User: The target is a bacterial cyclophilin-like domain-containing protein.

Target sequence: MPLMPQTTFAQQQTPSNGQERGMNISMLAGDKVVTFHLEDSATTRDFVAMLPLELRLEDYAATEKIGTLPRKLDVSGAAAGSTPVEGDIAYYAPWGNLAIYHKGFEYSPGLVRLGRIKSGIETIRKPGAVAVRFEVTKD

Starting nanobody, numbered sequentially along the chain: QVQLVESGGGLVRTGGSLRLSCAASGSLGEVFRTKWYRQAPGLQREWIATIINEEYIGYASSVEGRFTGSRENEETVYLYLNNLEPEDTAVYYCEVLIPETRETYWGQGTQVTVSS

This is the structural model for those sequences.
């Protein structure tokens, strides 16, 4: 098994640069912007590879907004599930949807945490379906 | 207009086992989510298990290792209760969500009583 720098590395990957370690993304909803910081994982890299992405988000369970992704994401290395908290953005593998939480919810098998809301959570809390566009925000 | 019926509850001694069933009046389709909850007298309802096909199954820490859920077919899900203790005494409910319609159905509950 080689230790190769282009994917990285014994010490894991290029730790000095922070390249591809965590990413910031923006969600545009009309004139409102929600920003997120995503963890670095196979799943988040696969999600970011789809951007820019337009979705229709809808309310679900009074705890989150959801939107079905156009394809399933790579969940290699993900935990078996997670317990979402307010401000989480996650991928729900059983149904292939993005979930953005504005309240906590119970342990959900198959839920892969992607990251956290940095700003704009009130747009997520506002009731009603919304058309949005996700984009990468470069550092 | 799907109806769910839980069954399989009863009186059992500490250490005993039961199999609960959540049975629908018709097919729920290939994909549906079943959650199990329980409610003891005077307490809030407690989530205990989620089953989405055999690939996505999760349990509350209070029952993990003792309870096992499985999907039998498009109409029936089981919850196996093993090594029961008096604090497991409760009415057990199933909730089914059908993702395409987002409809949620609840059963009427089945009583489990665990004696010392």
């Amino acid at each position: 098994m080689p230790l190769m720098p282009q994917t990285t590395f014994a010490q894991q990957q290029t730790p000095s640069n922070g390249q591809e370690r965590g990413m910031n993304i923006s969600m545009l909803a009309g004139d409102k912007v929600v920003t997120f910081h995503l963890e670095d994982s196979a799943t988040t890299r696969d999600f970011v590879a789809m951007l820019p992405l337009e979705l229709r988000l809808e309310d679900y369970a009074a705890t989150e907004k959801i939107g079905t992704l156009p394809r399933k994401l790579d969940v290699s290395g993900a935990a078996a599930g997670s317990t979402p908290v307010e401000g989480d953005i996650a991928y729900y593998a059983p149904w292939g949807n993005l979930a953005i939480y504005h309240k906590g919810f119970e342990y959900s098998p198959g839920l892969v945490r992607l990251g956290r809301i940095k700003s704009g959570i009130e747009t997520i809390r506002k009731p009603g379906a919304v058309a949005v566009r996700f984009e990468v925000t470069k550092d | 207009q799907v109806q769910l019926v839980e069954s399989g509850g009863g009186l059992v001694r500490t250490g005993g086992s039961l199999r609960l069933s959540c049975a629908a009046s018709g097919s729920l389709g290939e994909v549906f989510r079943t959650k199990w909850y329980r409610q003891a007298p005077g307490l809030q309802r407690e989530w205990i298990a989620t089953i989405i096909n055999e690939e996505y199954i999760g349990y509350a820490s209070s029952v993990e290792g003792r309870f096992t859920g499985s999907r039998e077919n498009e109409e029936t899900v089981y919850l196996y209760l093993n090594n029961l203790e008096p604090e497991d005494t409760a009415v057990y409910y199933c909730e089914v969500l059908i993702p395409e319609t987002r409809e949620t159905y609840w059963g009427q509950g089945t009583q489990v009583t665990v004696s010392s």

Model: All structures and outcomes here come from computation, not from measured binding.

User: The binder's Tyr56, in CDR2, rests against target Ala93, Pro94, Pro109 and Gly110. Is Y56H predicted to improve or spoil binding?

Model: It is predicted to spoil it, so the starting design stays. The variant has no reliable placement on the target. Histidine's smaller, more polar ring probably covers this proline-rich surface less well.

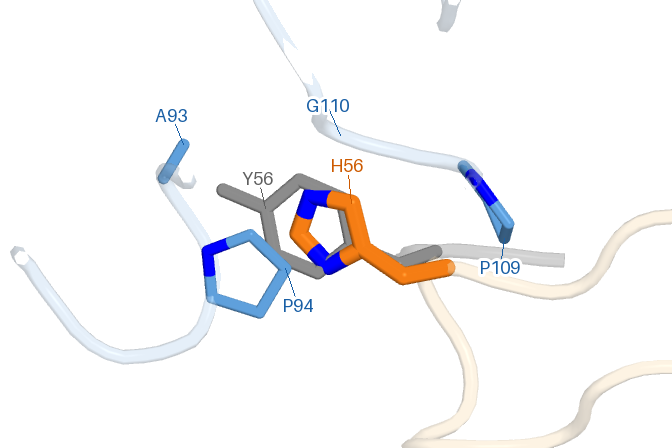
Y56H beside target Ala93, Pro94, Pro109 and Gly110, with the old side chain gray, the new one orange and target residues blue. Here and below, any dashes link polar atoms that lie close in one sampled model; a bond that most other predictions lack is treated as absent in the text.

User: In CDR1, Arg33 hydrogen-bonds to target Tyr60 and lies against Trp95. Can R33E out-bind the starting design?

Model: Yes, by a large predicted margin, and it becomes the running best. Glu33 still touches target Trp95 and hydrogen-bonds to both it and Tyr92. Their indole NH and hydroxyl can donate hydrogen bonds, which likely suits a carboxylate better than arginine, itself a donor.

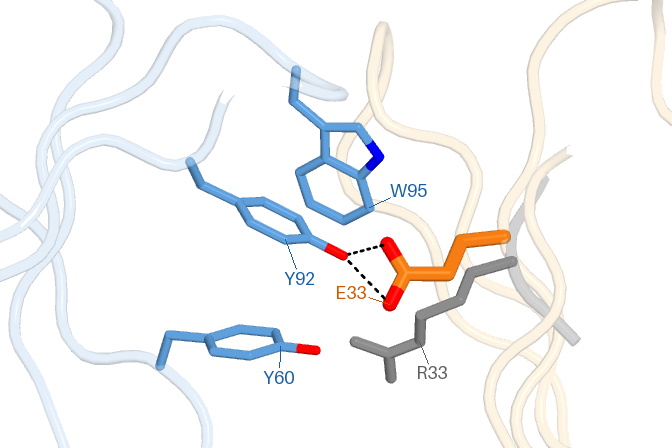
R33E with target Tyr60, Tyr92 and Trp95.

User: Binder Ile52 touches target Pro94. In CDR3, Leu97 contacts target Tyr60 and Trp95, and Arg102 forms a salt bridge with Glu58. Up, down or flat for I52V, L97G and R102K together?

Model: Up, in the prediction, and all three carry forward. Val52 keeps target Pro94, Gly97 makes little contact, and Lys102 retains the salt bridge while reaching target Ile66. Binder Glu33 trades its Trp95 hydrogen bond for one to Tyr60, and Thr104 meets Tyr60 too. Binder Lys35 loses a salt bridge with target Glu106 but touches Phe105. Removing leucine may let its neighbors settle closer, though no change can be credited alone.

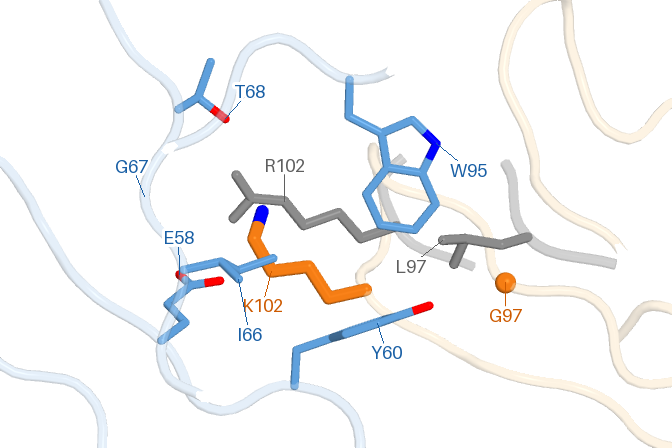
R102K and L97G near target Glu58, Tyr60, Ile66 and Trp95.

User: Binder Glu33 now hydrogen-bonds to target Tyr60 and Tyr92 and leans on Trp95. Does predicted binding survive E33V intact?

Model: No, it weakens. Val33 touches target Tyr92 and Trp95, but its side chain cannot hydrogen-bond, suggesting that nonpolar contact alone is a poor substitute here.

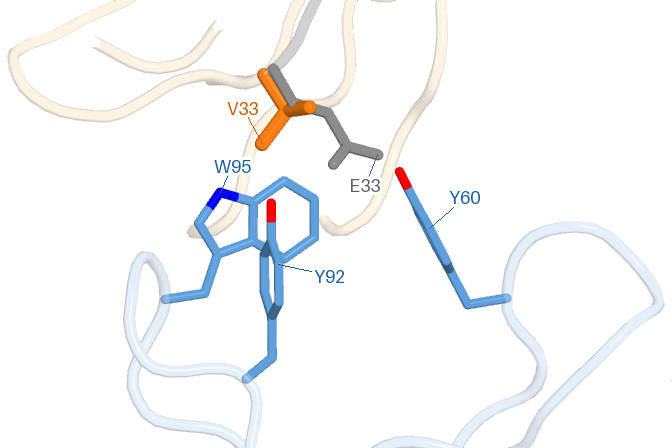
E33V among target Tyr60, Tyr92 and Trp95.

User: Binder Phe32 grazes target Trp95, Gly58 skims Tyr107 and Pro109, and Ile98 brushes Tyr60 and Trp95. Gain, loss or no change from F32Y, G58R and I98V?

Model: A large predicted loss, with no dependable model of the complex. Arginine may be too bulky for glycine's place, but the other changes could contribute.

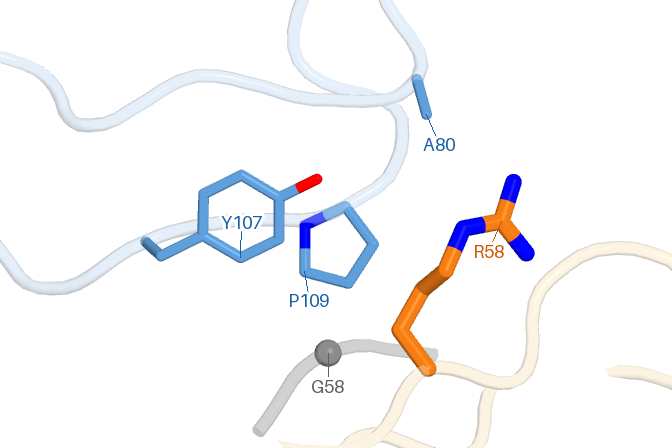
G58R near target Ala80, Tyr107 and Pro109.

User: Binder Tyr56 covers target Pro94, Pro109 and Gly110, Gly58 lightly meets Tyr107 and Pro109, and Thr104 contacts Tyr60. Do Y56A, G58S and T104V tend to help or harm?

Model: They are predicted to harm binding greatly, leaving its geometry uncertain. Losing the ring at 56 is a plausible cause, consistent with the histidine variant, although it is not isolated here.

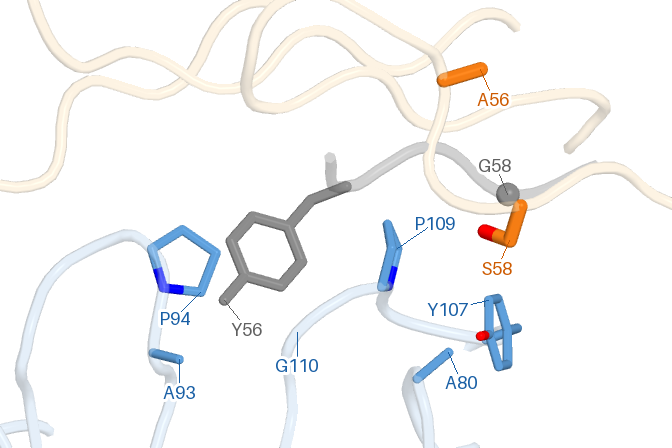
Y56A and G58S, laid onto the earlier design's pose, near target Pro94, Tyr107 and Pro109.

User: Pro99, in CDR3, sits against target Trp95. Can P99H beat the running best?

Model: Yes, it is predicted to, and it takes over. His99 keeps the Trp95 contact and adds a hydrogen bond to target Thr68. A side chain that offers both packing and a polar partner seems useful here.

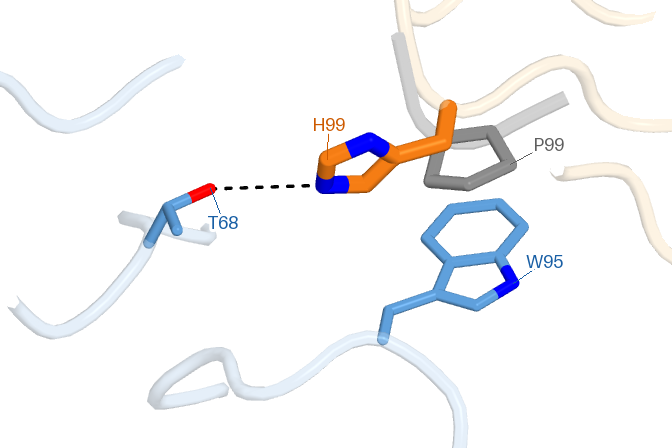
P99H with target Thr68 and Trp95.

User: Starting from that His99, with its target Thr68 bond and Trp95 contact, does H99K send binding up, down or leave it flat?

Model: Sharply down, as modelled. Lys99 touches target Trp95 but loses the Thr68 bond. CDR1's contacts also shift: binder Val31 and Glu33 stop packing against Trp95, Glu30 meets it, and Phe32 reaches target Tyr60 and Tyr92. In this setting, lysine may disturb the fit without finding a polar partner.

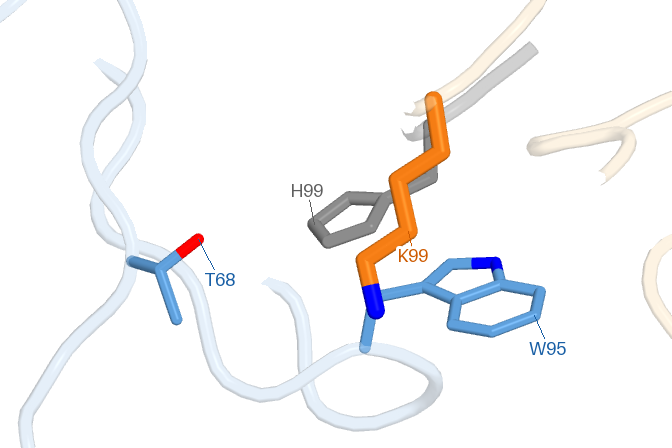
H99K beside target Thr68 and Trp95.

User: Binder Val31 rests on target Trp95, Phe32 only grazes it, and His99 touches it while bonding to Thr68. Does binding hold up under V31N, F32L and H99K?

Model: Yes, and it is predicted to improve, making this the running best. Asn31 contacts target Trp95, Leu32 stays peripheral, and Lys99 now hydrogen-bonds to Trp95's backbone while lying against the residue. Since H99K alone fares badly, one or both CDR1 changes apparently let lysine fit.

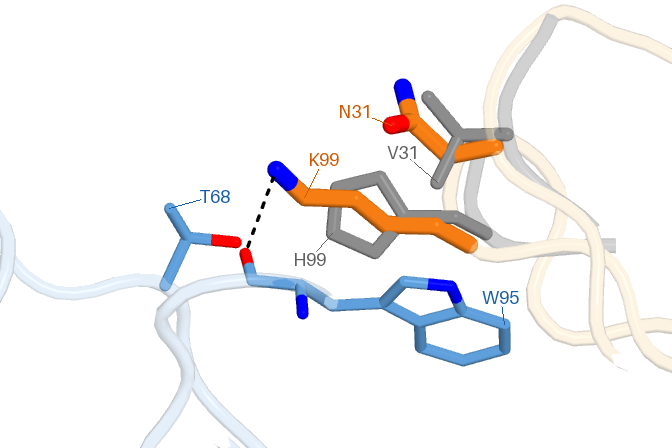
H99K and V31N with target Thr68 and Trp95.

User: Ile57, in CDR2, has only faint contact with target Pro109. Gain, loss or no change from I57T?

Model: Essentially no predicted change, so Ile57 stays. Thr57 just brushes target Tyr107 and Pro109, and probably contributes too little for the swap to matter.

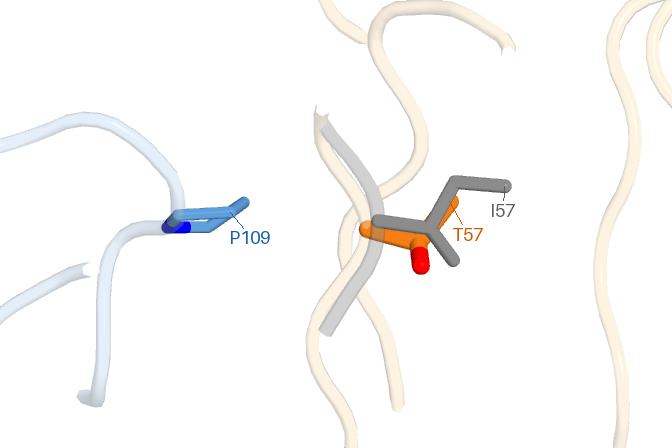
I57T beside target Pro109.

User: Binder Lys99 lies along target Trp95 and bonds to its backbone. Would K99I improve or spoil binding?

Model: The prediction has it spoiling binding badly. Ile99 still touches Trp95, but the hydrogen bond disappears. Lysine's reach and terminal amine likely supply what a branched hydrocarbon cannot.

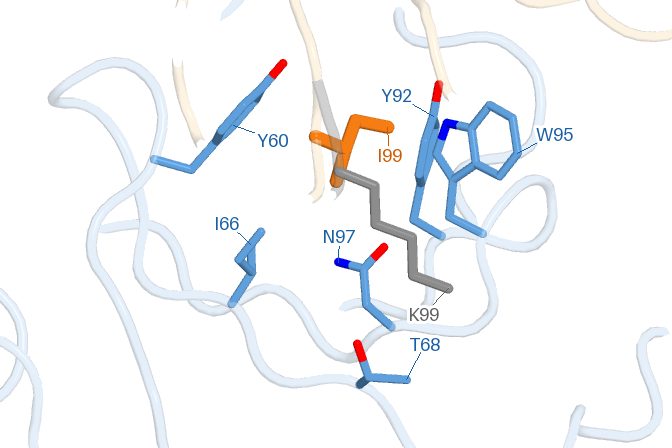
K99I near target Tyr60, Thr68, Tyr92 and Trp95.

User: Binder Gly58 skims target Tyr107 and Pro109, Gly97 skims Tyr60 and Trp95, and Lys99 holds Trp95's backbone. Can G58Y, G97E and K99D outdo the running best?

Model: No, the variant is predicted to fall far short, and the binder shifts position. Tyr58 meets target Pro94, Pro109 and Gly110, and Glu97 hydrogen-bonds to Tyr60, while binder Glu33 loses its own Tyr60 bond. Asp99 touches Trp95 without the backbone bond. The new contacts may come at the cost of a better overall fit.

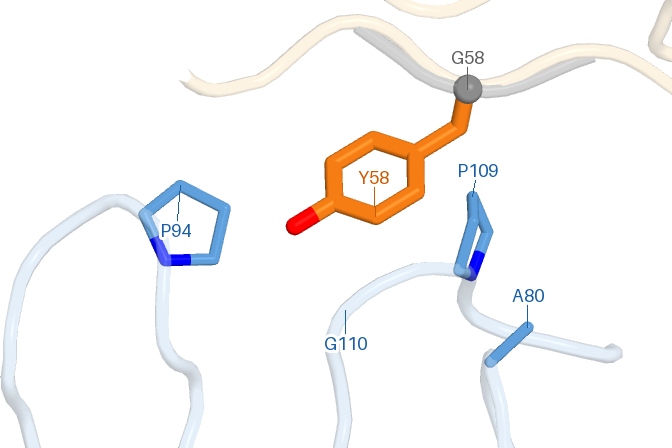
G58Y near target Pro94, Pro109 and Gly110, with the old binder laid onto the new pose.

User: Binder Leu32 brushes target Trp95, Glu33 bonds to Tyr60 and Tyr92, and Val52 touches Pro94. Up, down or flat with L32F, E33F and V52I?

Model: Far down, by prediction. Phe32 remains marginal, Phe33 contacts target Tyr60 and Trp95, and Ile52 adds Tyr92. Binder Lys35 and Tyr37 regain polar contacts with target Glu106, while Lys102 leaves Ile66 and Thr104 leaves Tyr60. Losing glutamate's hydrogen bonds is a likely factor, as with valine.

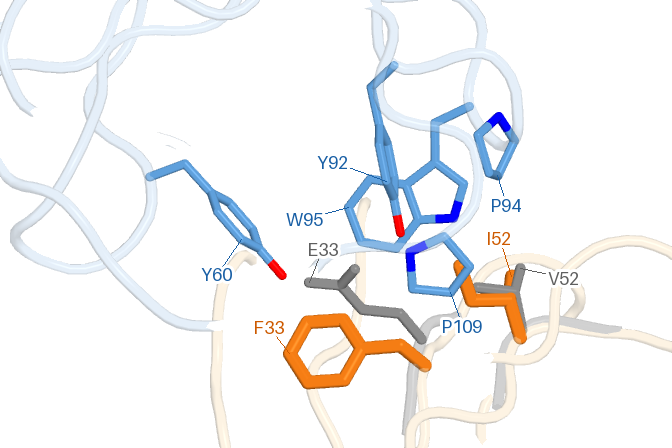
E33F and V52I with target Tyr60, Tyr92, Pro94 and Trp95.

User: Binder Tyr56 spans target Ala93, Pro94, Pro109 and Gly110, while Leu32 grazes Trp95 and Ile57 grazes Pro109. Does binding survive L32F, Y56F and I57P intact?

Model: No, predicted binding weakens. All three positions keep their partners, and binder Lys102 even adds target Tyr60, so the contacts do not explain the drop.

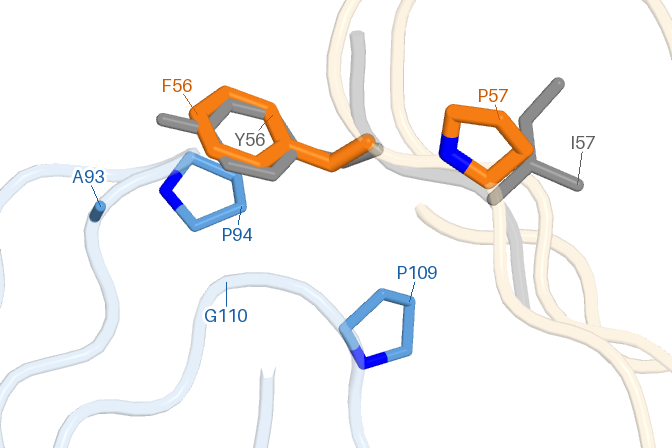
Y56F and I57P beside target Ala93, Pro94, Pro109 and Gly110.

User: Binder Asn31 rests on target Trp95, Gly58 is close to Tyr107 and Pro109, and Gly97 to Tyr60 and Trp95. Gain, loss or no change from N31T, G58L and G97D?

Model: A heavy computed loss, with no trustworthy binding arrangement. Replacing the glycines could crowd the interface or strain the backbone, though the effect of Thr31 cannot be separated out.

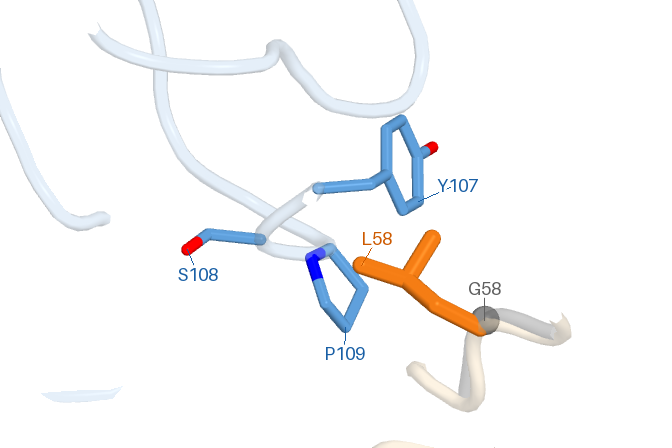
G58L, laid onto the earlier design's pose, near target Tyr107, Ser108 and Pro109.

User: Binder Glu33 bonds to target Tyr60 and Tyr92, Thr50 contacts Pro109, and Gly58 skims Tyr107 and Pro109. Are E33D, T50V and G58M likely to help or hurt?

Model: They are expected to hurt considerably, and the binder's position is unresolved. Aspartate keeps the charge but may be too short to reach the tyrosines. Methionine at 58 or the lost hydroxyl at 50 could also be responsible.

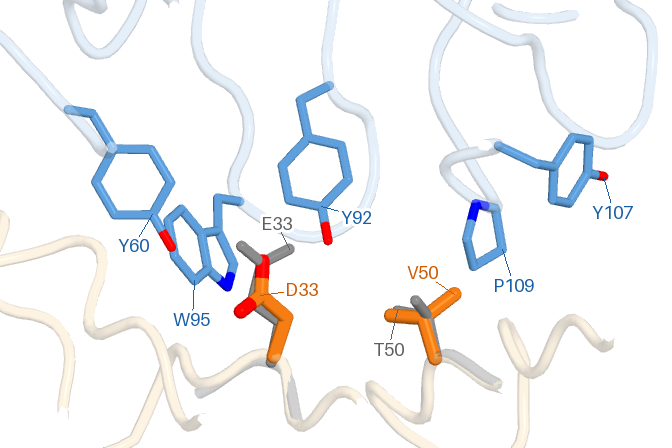
E33D and T50V, laid onto the earlier design's pose, near target Tyr60, Tyr92, Trp95 and Pro109.

User: Binder Leu32 lightly touches target Trp95, Glu33 bonds to Tyr60 and Tyr92, and Tyr56 covers the Pro94 and Pro109 patch. Can L32F, E33F and Y56F out-bind the running best?

Model: No, they fall far short in the prediction. Phe32 and Phe56 keep the old contacts, while Phe33 meets target Tyr60 and Trp95 without hydrogen bonds. Target Ile66 again loses binder Lys102, and Tyr60 loses Thr104. The drop exceeds that with L32F, Y56F and I57P, which casts suspicion on Phe33.

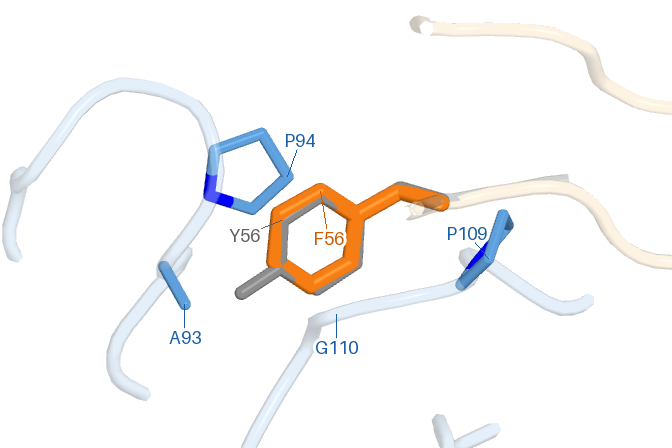
Y56F with target Ala93, Pro94, Pro109 and Gly110.

User: Binder Tyr56 contacts target Ala93, Pro94, Pro109 and Gly110, Ile57 brushes Pro109, and Ile98 brushes Tyr60 and Trp95. Up, down or flat for Y56T, I57R and I98T?

Model: Steeply down, as computed. Thr56 retains only target Pro109, and Arg57 and Thr98 stay peripheral. Binder Asn31 gains a backbone hydrogen bond with target Trp95, but that apparently cannot offset the losses, most visibly the ring's coverage.

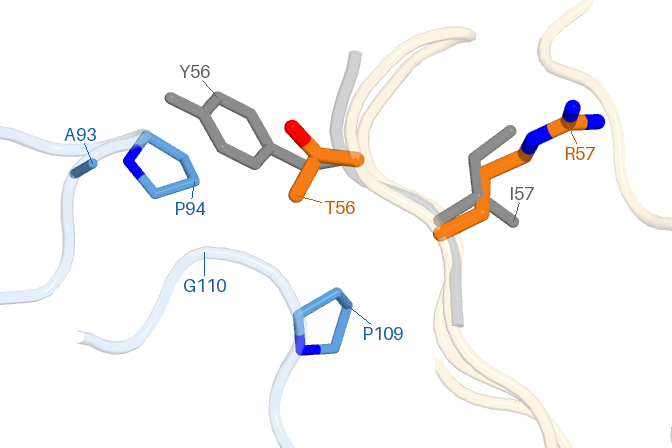
Y56T and I57R near target Ala93, Pro94, Pro109 and Gly110.

User: Which design comes out best, and what does this target want?

Model: The best carries V31N, F32L, R33E, I52V, L97G, P99K and R102K. Its interface is confidently modelled, and it is predicted to bind far better than the start.

Final sequence: QVQLVESGGGLVRTGGSLRLSCAASGSLGENLETKWYRQAPGLQREWIATIVNEEYIGYASSVEGRFTGSRENEETVYLYLNNLEPEDTAVYYCEVGIKETKETYWGQGTQVTVSS

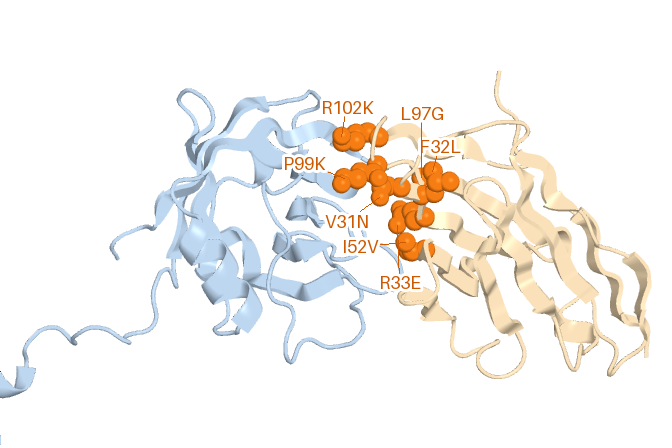
The whole final complex, with the target pale blue, the binder pale orange and side chains that differ from the start as orange spheres.

The predictions favor glutamate at binder position 33, hydrogen-bonding to target Tyr60 and Tyr92, and tyrosine at 56, covering the Pro94 and Pro109 patch. At 99 they favor a side chain that touches target Trp95 and also hydrogen-bonds: histidine to Thr68, or lysine to Trp95's backbone when accompanied by Asn31 and Leu32.

Supporting contacts, not tested singly, come from a positive charge at 102 facing target Glu58, Val52 on Pro94, Thr50 on Pro109, Thr104 on Tyr60, Lys35 on Phe105 and framework Trp47 on Glu106 and Tyr107.

The predictions disfavor arginine or nonpolar side chains at 33, smaller ones at 56, and isoleucine at 99. They also lean toward keeping Gly58 and Gly97, since every variant replacing either does much worse, though always alongside other changes.